# Nanobody mutations at the YfcL interface

The target was the YfcL protein from Moritella.

Target sequence: MSKATYQSKLMEKLDGFVEQGTSDQLFAAEYLHSHVIFATAKCENIGKIYPHDIKFQVVHSLRDALVANELTPRKQELVLSMWDAINNH

Starting nanobody, numbered sequentially rather than by an antibody scheme: EVQLVESGGGLVQPGRSLTLSCAASGFDLSIPAMGWYRQAPGKQRELVAAIVSGETIYADSVKGRFTISRDNAKNSIYLQMNSLRPEDTALYYCARPGLIRGSGDYFYWGQGTQVTVSS

This is the structural model for those sequences.
Amino acid sequence: MSKATYQSKLMEKLDGFVEQGTSDQLFAAEYLHSHVIFATAKCENIGKIYPHDIKFQVVHSLRDALVANELTPRKQELVLSMWDAINNH
Amino acid sequence: EVQLVESGGGLVQPGRSLTLSCAASGFDLSIPAMGWYRQAPGKQRELVAAIVSGETIYADSVKGRFTISRDNAKNSIYLQMNSLRPEDTALYYCARPGLIRGSGDYFYWGQGTQVTVSS
């Protein structure tokens, strides 16, 4: 699977939450969208082309956000639950 | 509605500095990612710098000379541009991730601010 296909699948899943979502789901989808876009840009900048590179970078930047206390515990749970749901283990 | 307003561009001599500013309005203070892109005549738009949370990325051509920073309270980013070179001449755009609906453009873009580096 190419990084473009992986990114597209993630965006489609996030879009599904945005279309039908509560305020909380819209927040979490936009928050994750920011991290996916940044991760993709970072991977492209250094020539990494595999889906696991993008996934790793998303997890890394989410961990940095958690350490920085960017989110309340409730919003953190929403974001992490949504990440788990769209990432398909 | 989300709007991005860039400022701080201008004409400067090589070796000088400029600071670009980008203010976002629309009350998405919890959306962490923003970035600077540039487009020179006849070239594709390219990433200059981006920031999410505490992480930054820079194009190789600007590392060590440019610094991106963010003021979370103002939902704004800045680009400190030092040691400017003629090849930095471009229209500089602020960008942030947008709503995903429609599956098209995933970014909101500003109108751009021109930076011209010339003797």
């Amino acid at each position: 699977m190419s990084k473009a296909t992986y990114q597209s699948k993630l965006m489609e899943k996030l879009d599904g939450f945005v279309e039908q979502g509560t305020s909380d789901q819209l927040f979490a989808a936009e928050y994750l969208h920011s991290h996916v876009i940044f991760a993709t840009a970072k991977c492209e900048n250094i020539g990494k082309i595999y889906p696991h590179d993008i996934k790793f970078q998303v997890v890394h930047s989410l961990r940095d956000a958690l350490v920085a206390n960017e989110l309340t515990p409730r919003k953190q749970e929403l974001v992490l639950s949504m990440w788990d749901a769209i990432n398909n283990h | 509605e989300v709007q991005l307003v860039e400022s701080g561009g201008g004409l400067v001599q090589p070796g000088r500095s400029l600071t670009l500013s980008c203010a976002a309005s629309g009350f998405d203070l919890s959306i962490p990612a923003m970035g600077w892109y540039r487009q020179a005549p006849g070239k594709q738009r390219e990433l200059v710098a981006a920031i999410v949370s505490g992480e930054t990325i820079y194009a190789d051509s600007v590392k060590g000379r440019f610094t991106i920073s963010r003021d979370n309270a103002k939902n704004s980013i800045y680009l400190q541009m030092n040691s400017l070179r003629p090849e930095d001449t471009a229209l500089y755009y602020c960008a942030r991730p947008g709503l995903i609906r429609g599956s098209g453009d995933y970014f909101y873009w500003g109108q751009g601010t021109q930076v011209t580096v010339s003797s």

All structures and changes in binding were computational predictions, and none was checked by measurement.

## CDR2 and CDR3 against target F38, E30 and H33

The first design combined the binder mutations V52S in CDR2 and L99N in CDR3. V52 had rested against target H35 and F38, and L99 against target E30. The resulting binder was predicted to be about as tight as the start, which remained the working design. S52 kept only F38, N99 just grazed target H33, and binder E55 lost its hydrogen bonds to target Q57 and H60. The contacts did not explain why these losses were tolerated.

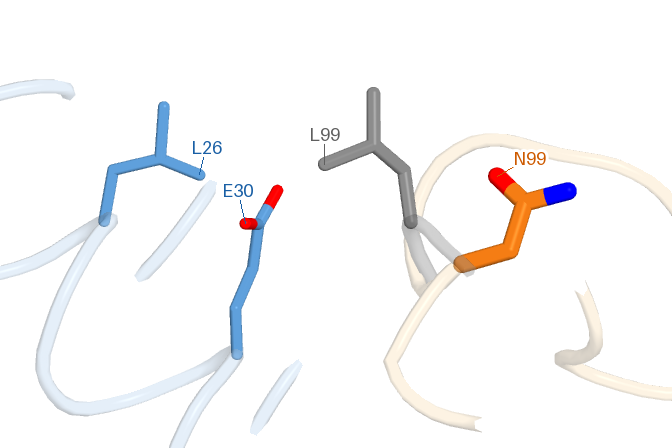
L99N near target L26 and E30, with the old side chain gray, the new one orange and target residues blue. In every panel, a dashed line is a polar contact in that particular model; the text goes by what most predictions agree on, which may be fewer bonds.

G98D and L99V changed neighboring CDR3 positions. The G98 backbone had hydrogen-bonded to target H33, while L99 touched target E30. In this variant, the predicted interaction was weakened, and the pair was dropped. The binder could not be placed reliably, so its new contacts were unknown. Repulsion between the aspartate and E30 was conceivable, but neither mutation could be singled out.

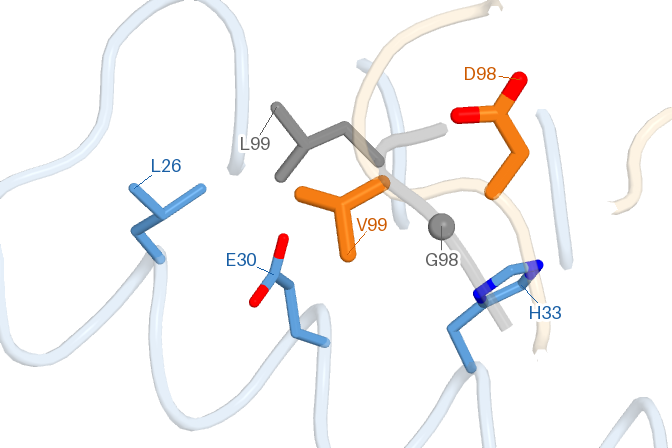
G98D and L99V laid onto the earlier design's pose, with target L26, E30 and H33.

E55D shortened a CDR2 side chain that had touched target F38, formed a salt bridge with K42 and hydrogen-bonded to Q57 and H60, close to the like charge of D64. The takeaway was that predicted binding held steady, and E55 stayed. D55 kept the F38 contact and the salt bridge. It lost the hydrogen bonds but also sat clear of D64, changes that may have offset each other.

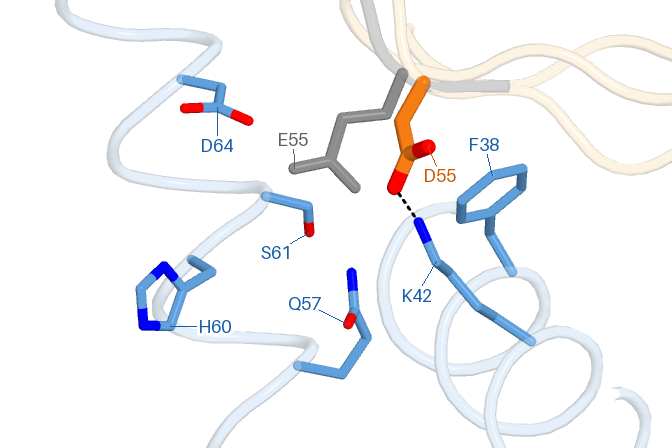
E55D with target F38, K42, Q57, H60, S61 and D64.

## CDR1 and CDR2 along the target surface from F27 to F38

A33L enlarged a CDR1 residue that had sat against target S34. This binder was computed to hold the target about as tightly as the working design, so alanine was retained. Leucine reached target I37 and F38 as well as S34. There appeared to be room for a larger side chain here, but little reward for filling it.

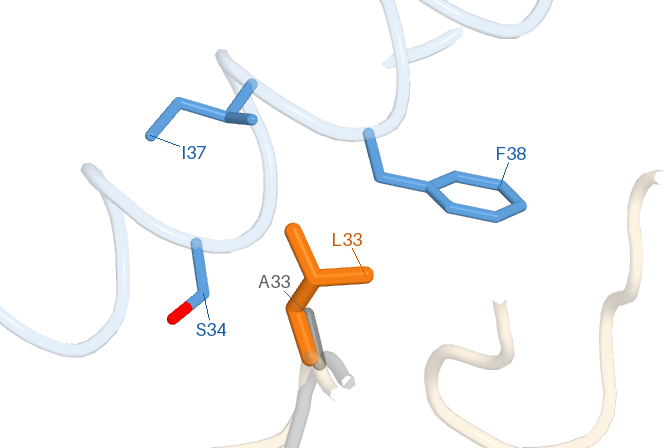
A33L with target S34, I37 and F38.

I51L moved the branch point of a CDR2 side chain that had only brushed target F38. In the I51L variant, the modelled interaction was preserved, and the mutation was not carried forward. L51 was equally peripheral, which probably made the swap unimportant. Elsewhere, binder L99 gained contact with target L14, and binder E55 lost its hydrogen bond to target Q57.

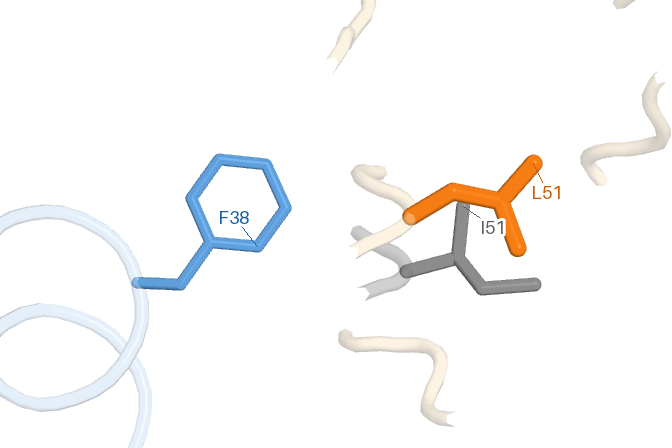
I51L beside target F38.

V52L added a carbon to the CDR2 side chain lying against target H35 and F38. Here the takeaway was a large improvement in predicted binding, and this became the working design. L52 touched the same residues, while binder S53 lost target A65 and binder E55 lost its hydrogen bonds to target Q57 and H60. The longer leucine probably fitted the histidine and phenylalanine rings more closely, although the list of partners alone did not explain the gain.

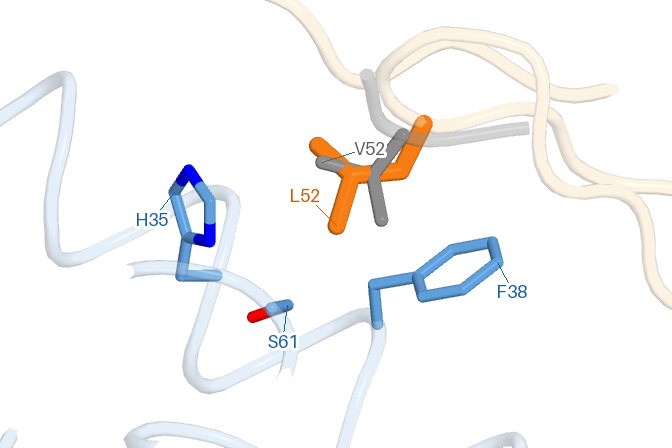
V52L with target H35, F38 and S61.

D28N removed the charge from a CDR1 residue that touched target F27 in the working design. The resulting binder was expected to be about equally tight, and D28 stayed. N28 made no consistent contact with the target, and binder Y106 lost target H33. Both lost contacts therefore seemed to contribute little.

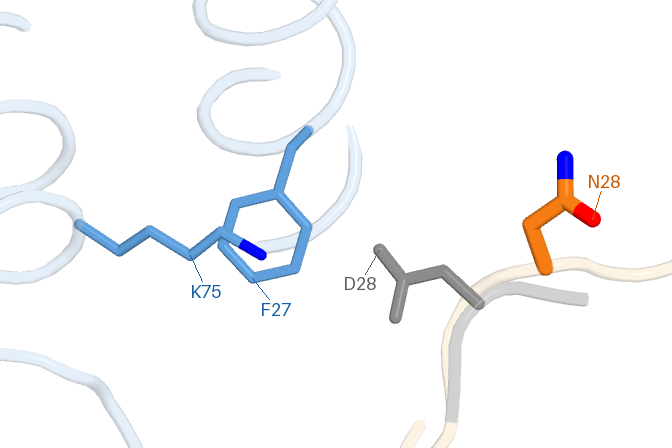
D28N with target F27 and K75.

## CDR3 near target V18 and CDR2 near target A41

L99Q put a polar amide into CDR3. In the working design, L99 by now nestled among target L14, V18, A29, E30 and H33. In the L99Q variant, the predicted interaction was greatly weakened, so leucine stayed. Q99 retained only V18, while binder A33 lost target S34 and binder I57 lost target A41. Glutamine probably suited this largely nonpolar patch poorly. Asparagine had been tolerated alongside V52S, perhaps because L99 had not been seated in the patch at that stage.

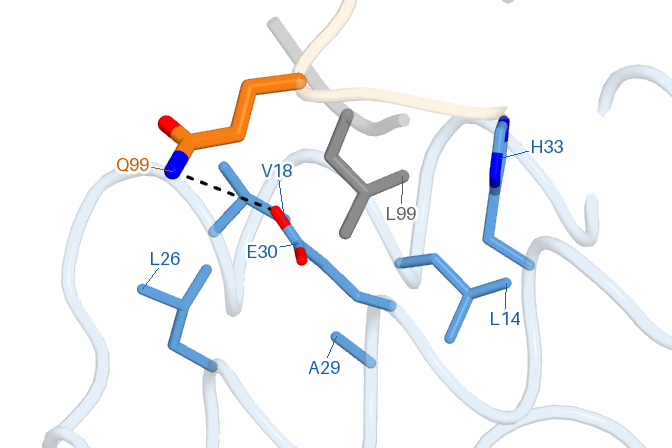
L99Q with target L14, V18, L26, A29, E30 and H33.

I57W placed a bulky ring in CDR2, where isoleucine had lain across target F38, A41 and K42. The takeaway was that computed binding deteriorated sharply, and the mutation was rejected. W57 touched target K42 and N45 but left F38 and A41. Binder E55 also lost F38, although binder A33 and L47 gained it and S53 regained target A65. The indole seemed too large for the place isoleucine had occupied, and the added contacts did not compensate.

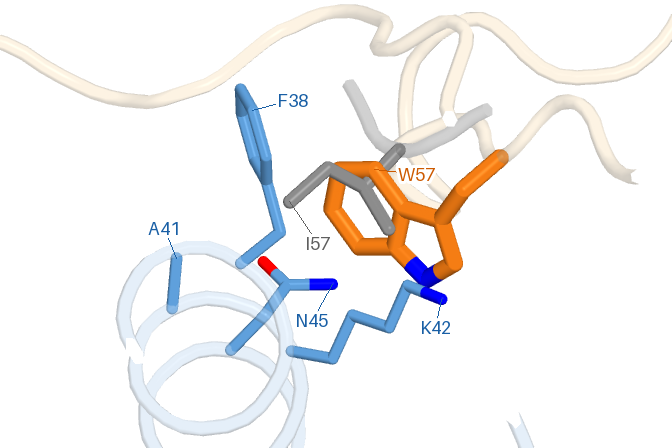
I57W with target F38, A41, K42 and N45.

## The loops beside target Y31, D64 and H33

P32T replaced a CDR1 proline that had leaned on target Y31. This produced a binder predicted to be tighter than the working design, and P32T was carried forward with V52L. T32 made only a glancing contact with target S34, so direct contacts did not account for the gain. Removing the proline ring may have let the loop settle more favorably.

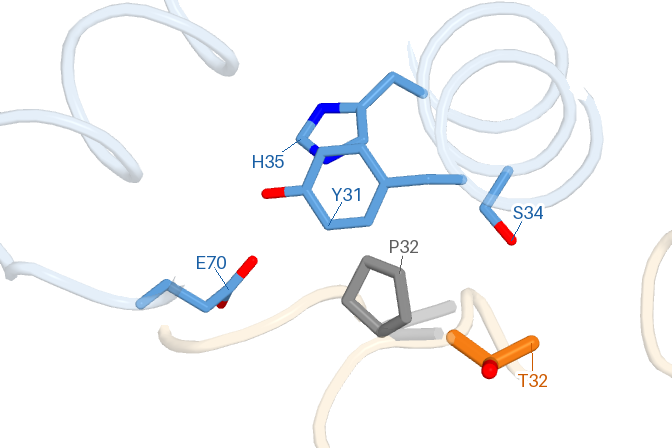
P32T with target Y31, S34, H35 and E70.

E55L made a CDR2 position nonpolar. The glutamate had still touched target F38 and paired with K42, close to the acidic D64. In the E55L variant, the predicted interaction was preserved, and the working design did not change. L55 lay against target F38 and S61, and binder I57 gained target N45. The salt bridge appeared dispensable, possibly because repulsion from D64 had cancelled much of its value.

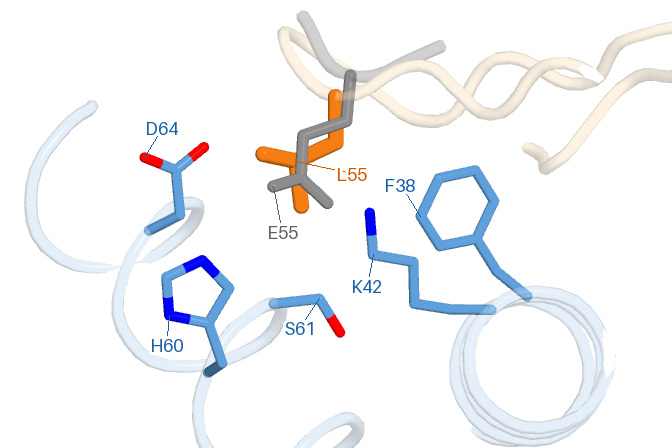
E55L with target F38, K42, H60, S61 and D64.

The next design paired E55N in CDR2 with G98K in CDR3. E55 had sat against target F38, near the opposing charges of K42 and D64, and the G98 backbone had bonded to target H33. The takeaway for the pair was that predicted binding improved, and both joined the working design. N55 kept F38 without either charge interaction, while K98 only skimmed H33. Binder I57 gained target N45, and L99 picked up contact with target L14 and D15. Binder P97 lost target H33 and S34, and Y106 lost target M11. Relief of repulsion or a reseated CDR3 could have helped, but neither mutation was tested alone.

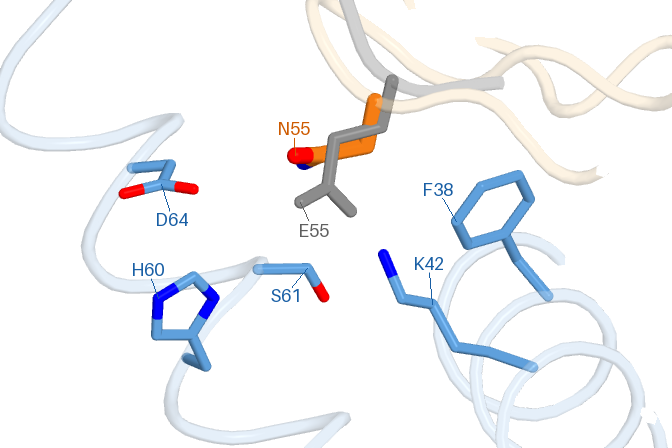
E55N with target F38, K42, H60, S61 and D64.

## CDR3 and CDR1 around target E30

L99E introduced a negative charge where the CDR3 leucine had contacted target L14, D15, V18, A29, E30 and H33. The resulting binder was modelled as looser than the working design and was set aside. E99 touched only E30, bringing like charges together. Lost nonpolar packing and electrostatic repulsion were both likely contributors.

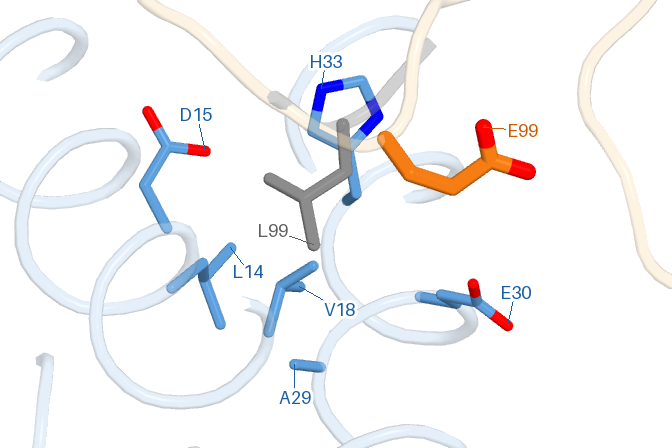
L99E with target L14, D15, V18, A29, E30 and H33.

L99A trimmed the same leucine, which spanned the target patch from L14 to H33, to a methyl group. In the L99A variant, the computed interaction was weakened, and L99 was kept. Alanine reached only target V18. Binder K98 gained a backbone hydrogen bond to target H33 and binder R101 met V18, without making up the difference. Nonpolar character alone seemed insufficient without the reach to cover the patch.

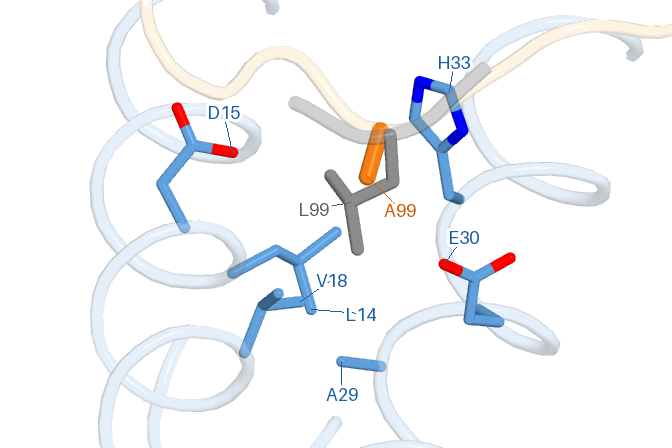
L99A with target L14, D15, V18, A29, E30 and H33.

T32F and L99G added a ring to CDR1 and removed a side chain from CDR3. T32 had lightly touched target S34, while L99 had covered the patch around target V18. The takeaway was that predicted binding deteriorated, and neither was adopted. F32 met target F27, E30 and Y31, and G99 made only a backbone hydrogen bond to target H33. Binder R96 formed a salt bridge with E30, P97 regained H33 and S34, and I57 lost target N45. Loss of the leucine was a plausible cause given L99A, but the effect of F32 could not be separated.

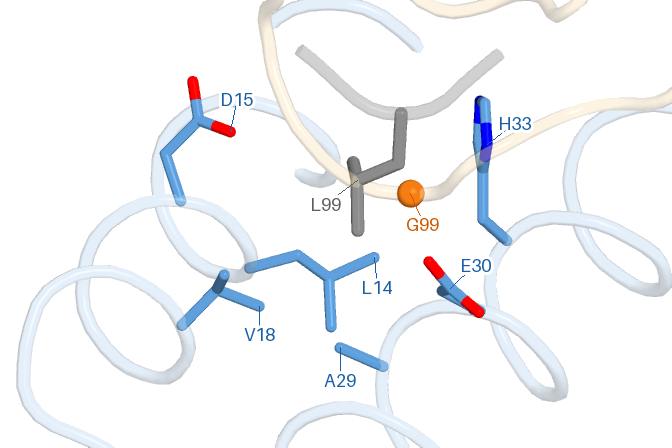
L99G with target L14, D15, V18, A29, E30 and H33.

K98S put a small, neutral residue in place of a CDR3 lysine that had scarcely reached target H33. In the K98S variant, the predicted interaction was preserved, and K98 stayed. S98 brushed target E30 and H33. Binder R96 paired with E30, P97 regained target H33 and S34, and L99 lost target D15. The result suggested that the earlier gain from E55N with G98K did not require a positive charge at position 98.

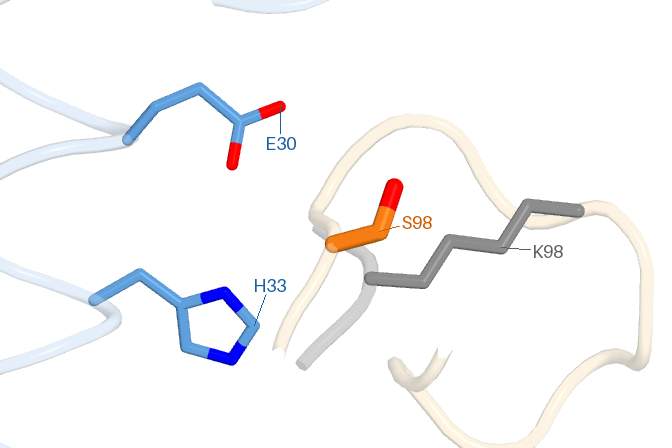
K98S with target E30 and H33.

## The loops facing target E70, I37 and F38

S30N lengthened a polar CDR1 residue that had made only faint contact with target E70. The resulting binder was predicted to be about as tight as the working design, so serine remained. N30 was just as marginally engaged with E70, consistent with a position at the rim of the interface.

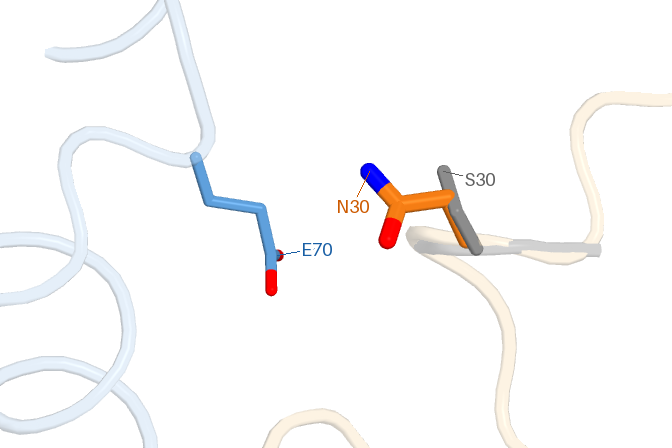
S30N beside target E70.

A50S in CDR2 was combined with P97R in CDR3. A50 had rested on target F38, and P97 on target I37. In this variant, the modelled interaction was weakened, and both mutations were discarded. The binder shifted on the target, with S50 still at F38 and R97 hydrogen-bonded to target H33 and S34. Binder K63 bonded to target N45, and binder R70 and K98 formed salt bridges with target E70 and E30, respectively. However, binder I31 lost target Y31, and A33 lost both its packing and its backbone bond with S34. The new polar links may not have repaid the disturbance to CDR1, though neither mutation could be blamed alone.

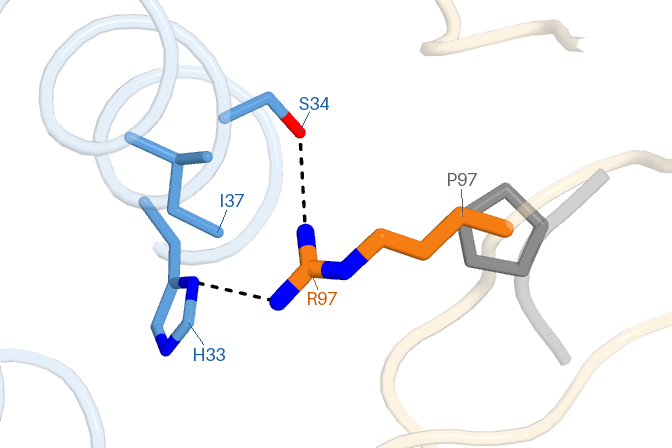
P97R with target H33, S34 and I37, with the old binder laid onto the new pose.

## The whole interface

The best design carried P32T, V52L, E55N and G98K. It was predicted to bind far better than the start, and its interface was modelled with confidence.

Final sequence: EVQLVESGGGLVQPGRSLTLSCAASGFDLSITAMGWYRQAPGKQRELVAAILSGNTIYADSVKGRFTISRDNAKNSIYLQMNSLRPEDTALYYCARPKLIRGSGDYFYWGQGTQVTVSS

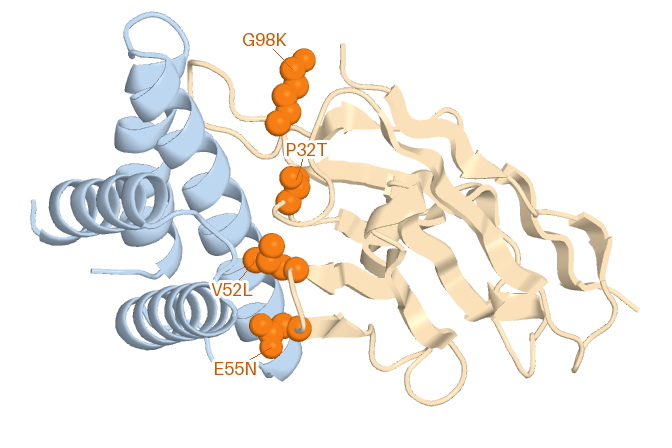
The final complex, with the target pale blue, the binder pale orange and side chains that differ from the start as orange spheres.

The predictions favored medium-sized aliphatic side chains at the main binder positions: L52 against target H35 and F38, I57 across target F38, A41, K42 and N45, and L99 in the patch formed by target L14, D15, V18, A29, E30 and H33. Around them, binder I31 met target F27, Y31 and E70, A50 met F38, and P97 and F107 met I37. Hydrogen bonds came mostly from the binder's backbone, joining A33 to target S34, Y58 to N45, and G102 and S103 to D15, while S53 bonded to target E70.

The predictions also preferred threonine to proline at binder position 32, and favored N55 with K98 as a pair, although neither position appeared to need a charge. The substitutions tried at 28, 30, 33 and 51 made little difference. The computed results argued against tryptophan at 57, against a small, polar or acidic replacement for L99 once it was seated in its patch, and against the pairs G98D with L99V and A50S with P97R. Overall, they favored a close nonpolar fit over additional salt bridges and hydrogen bonds.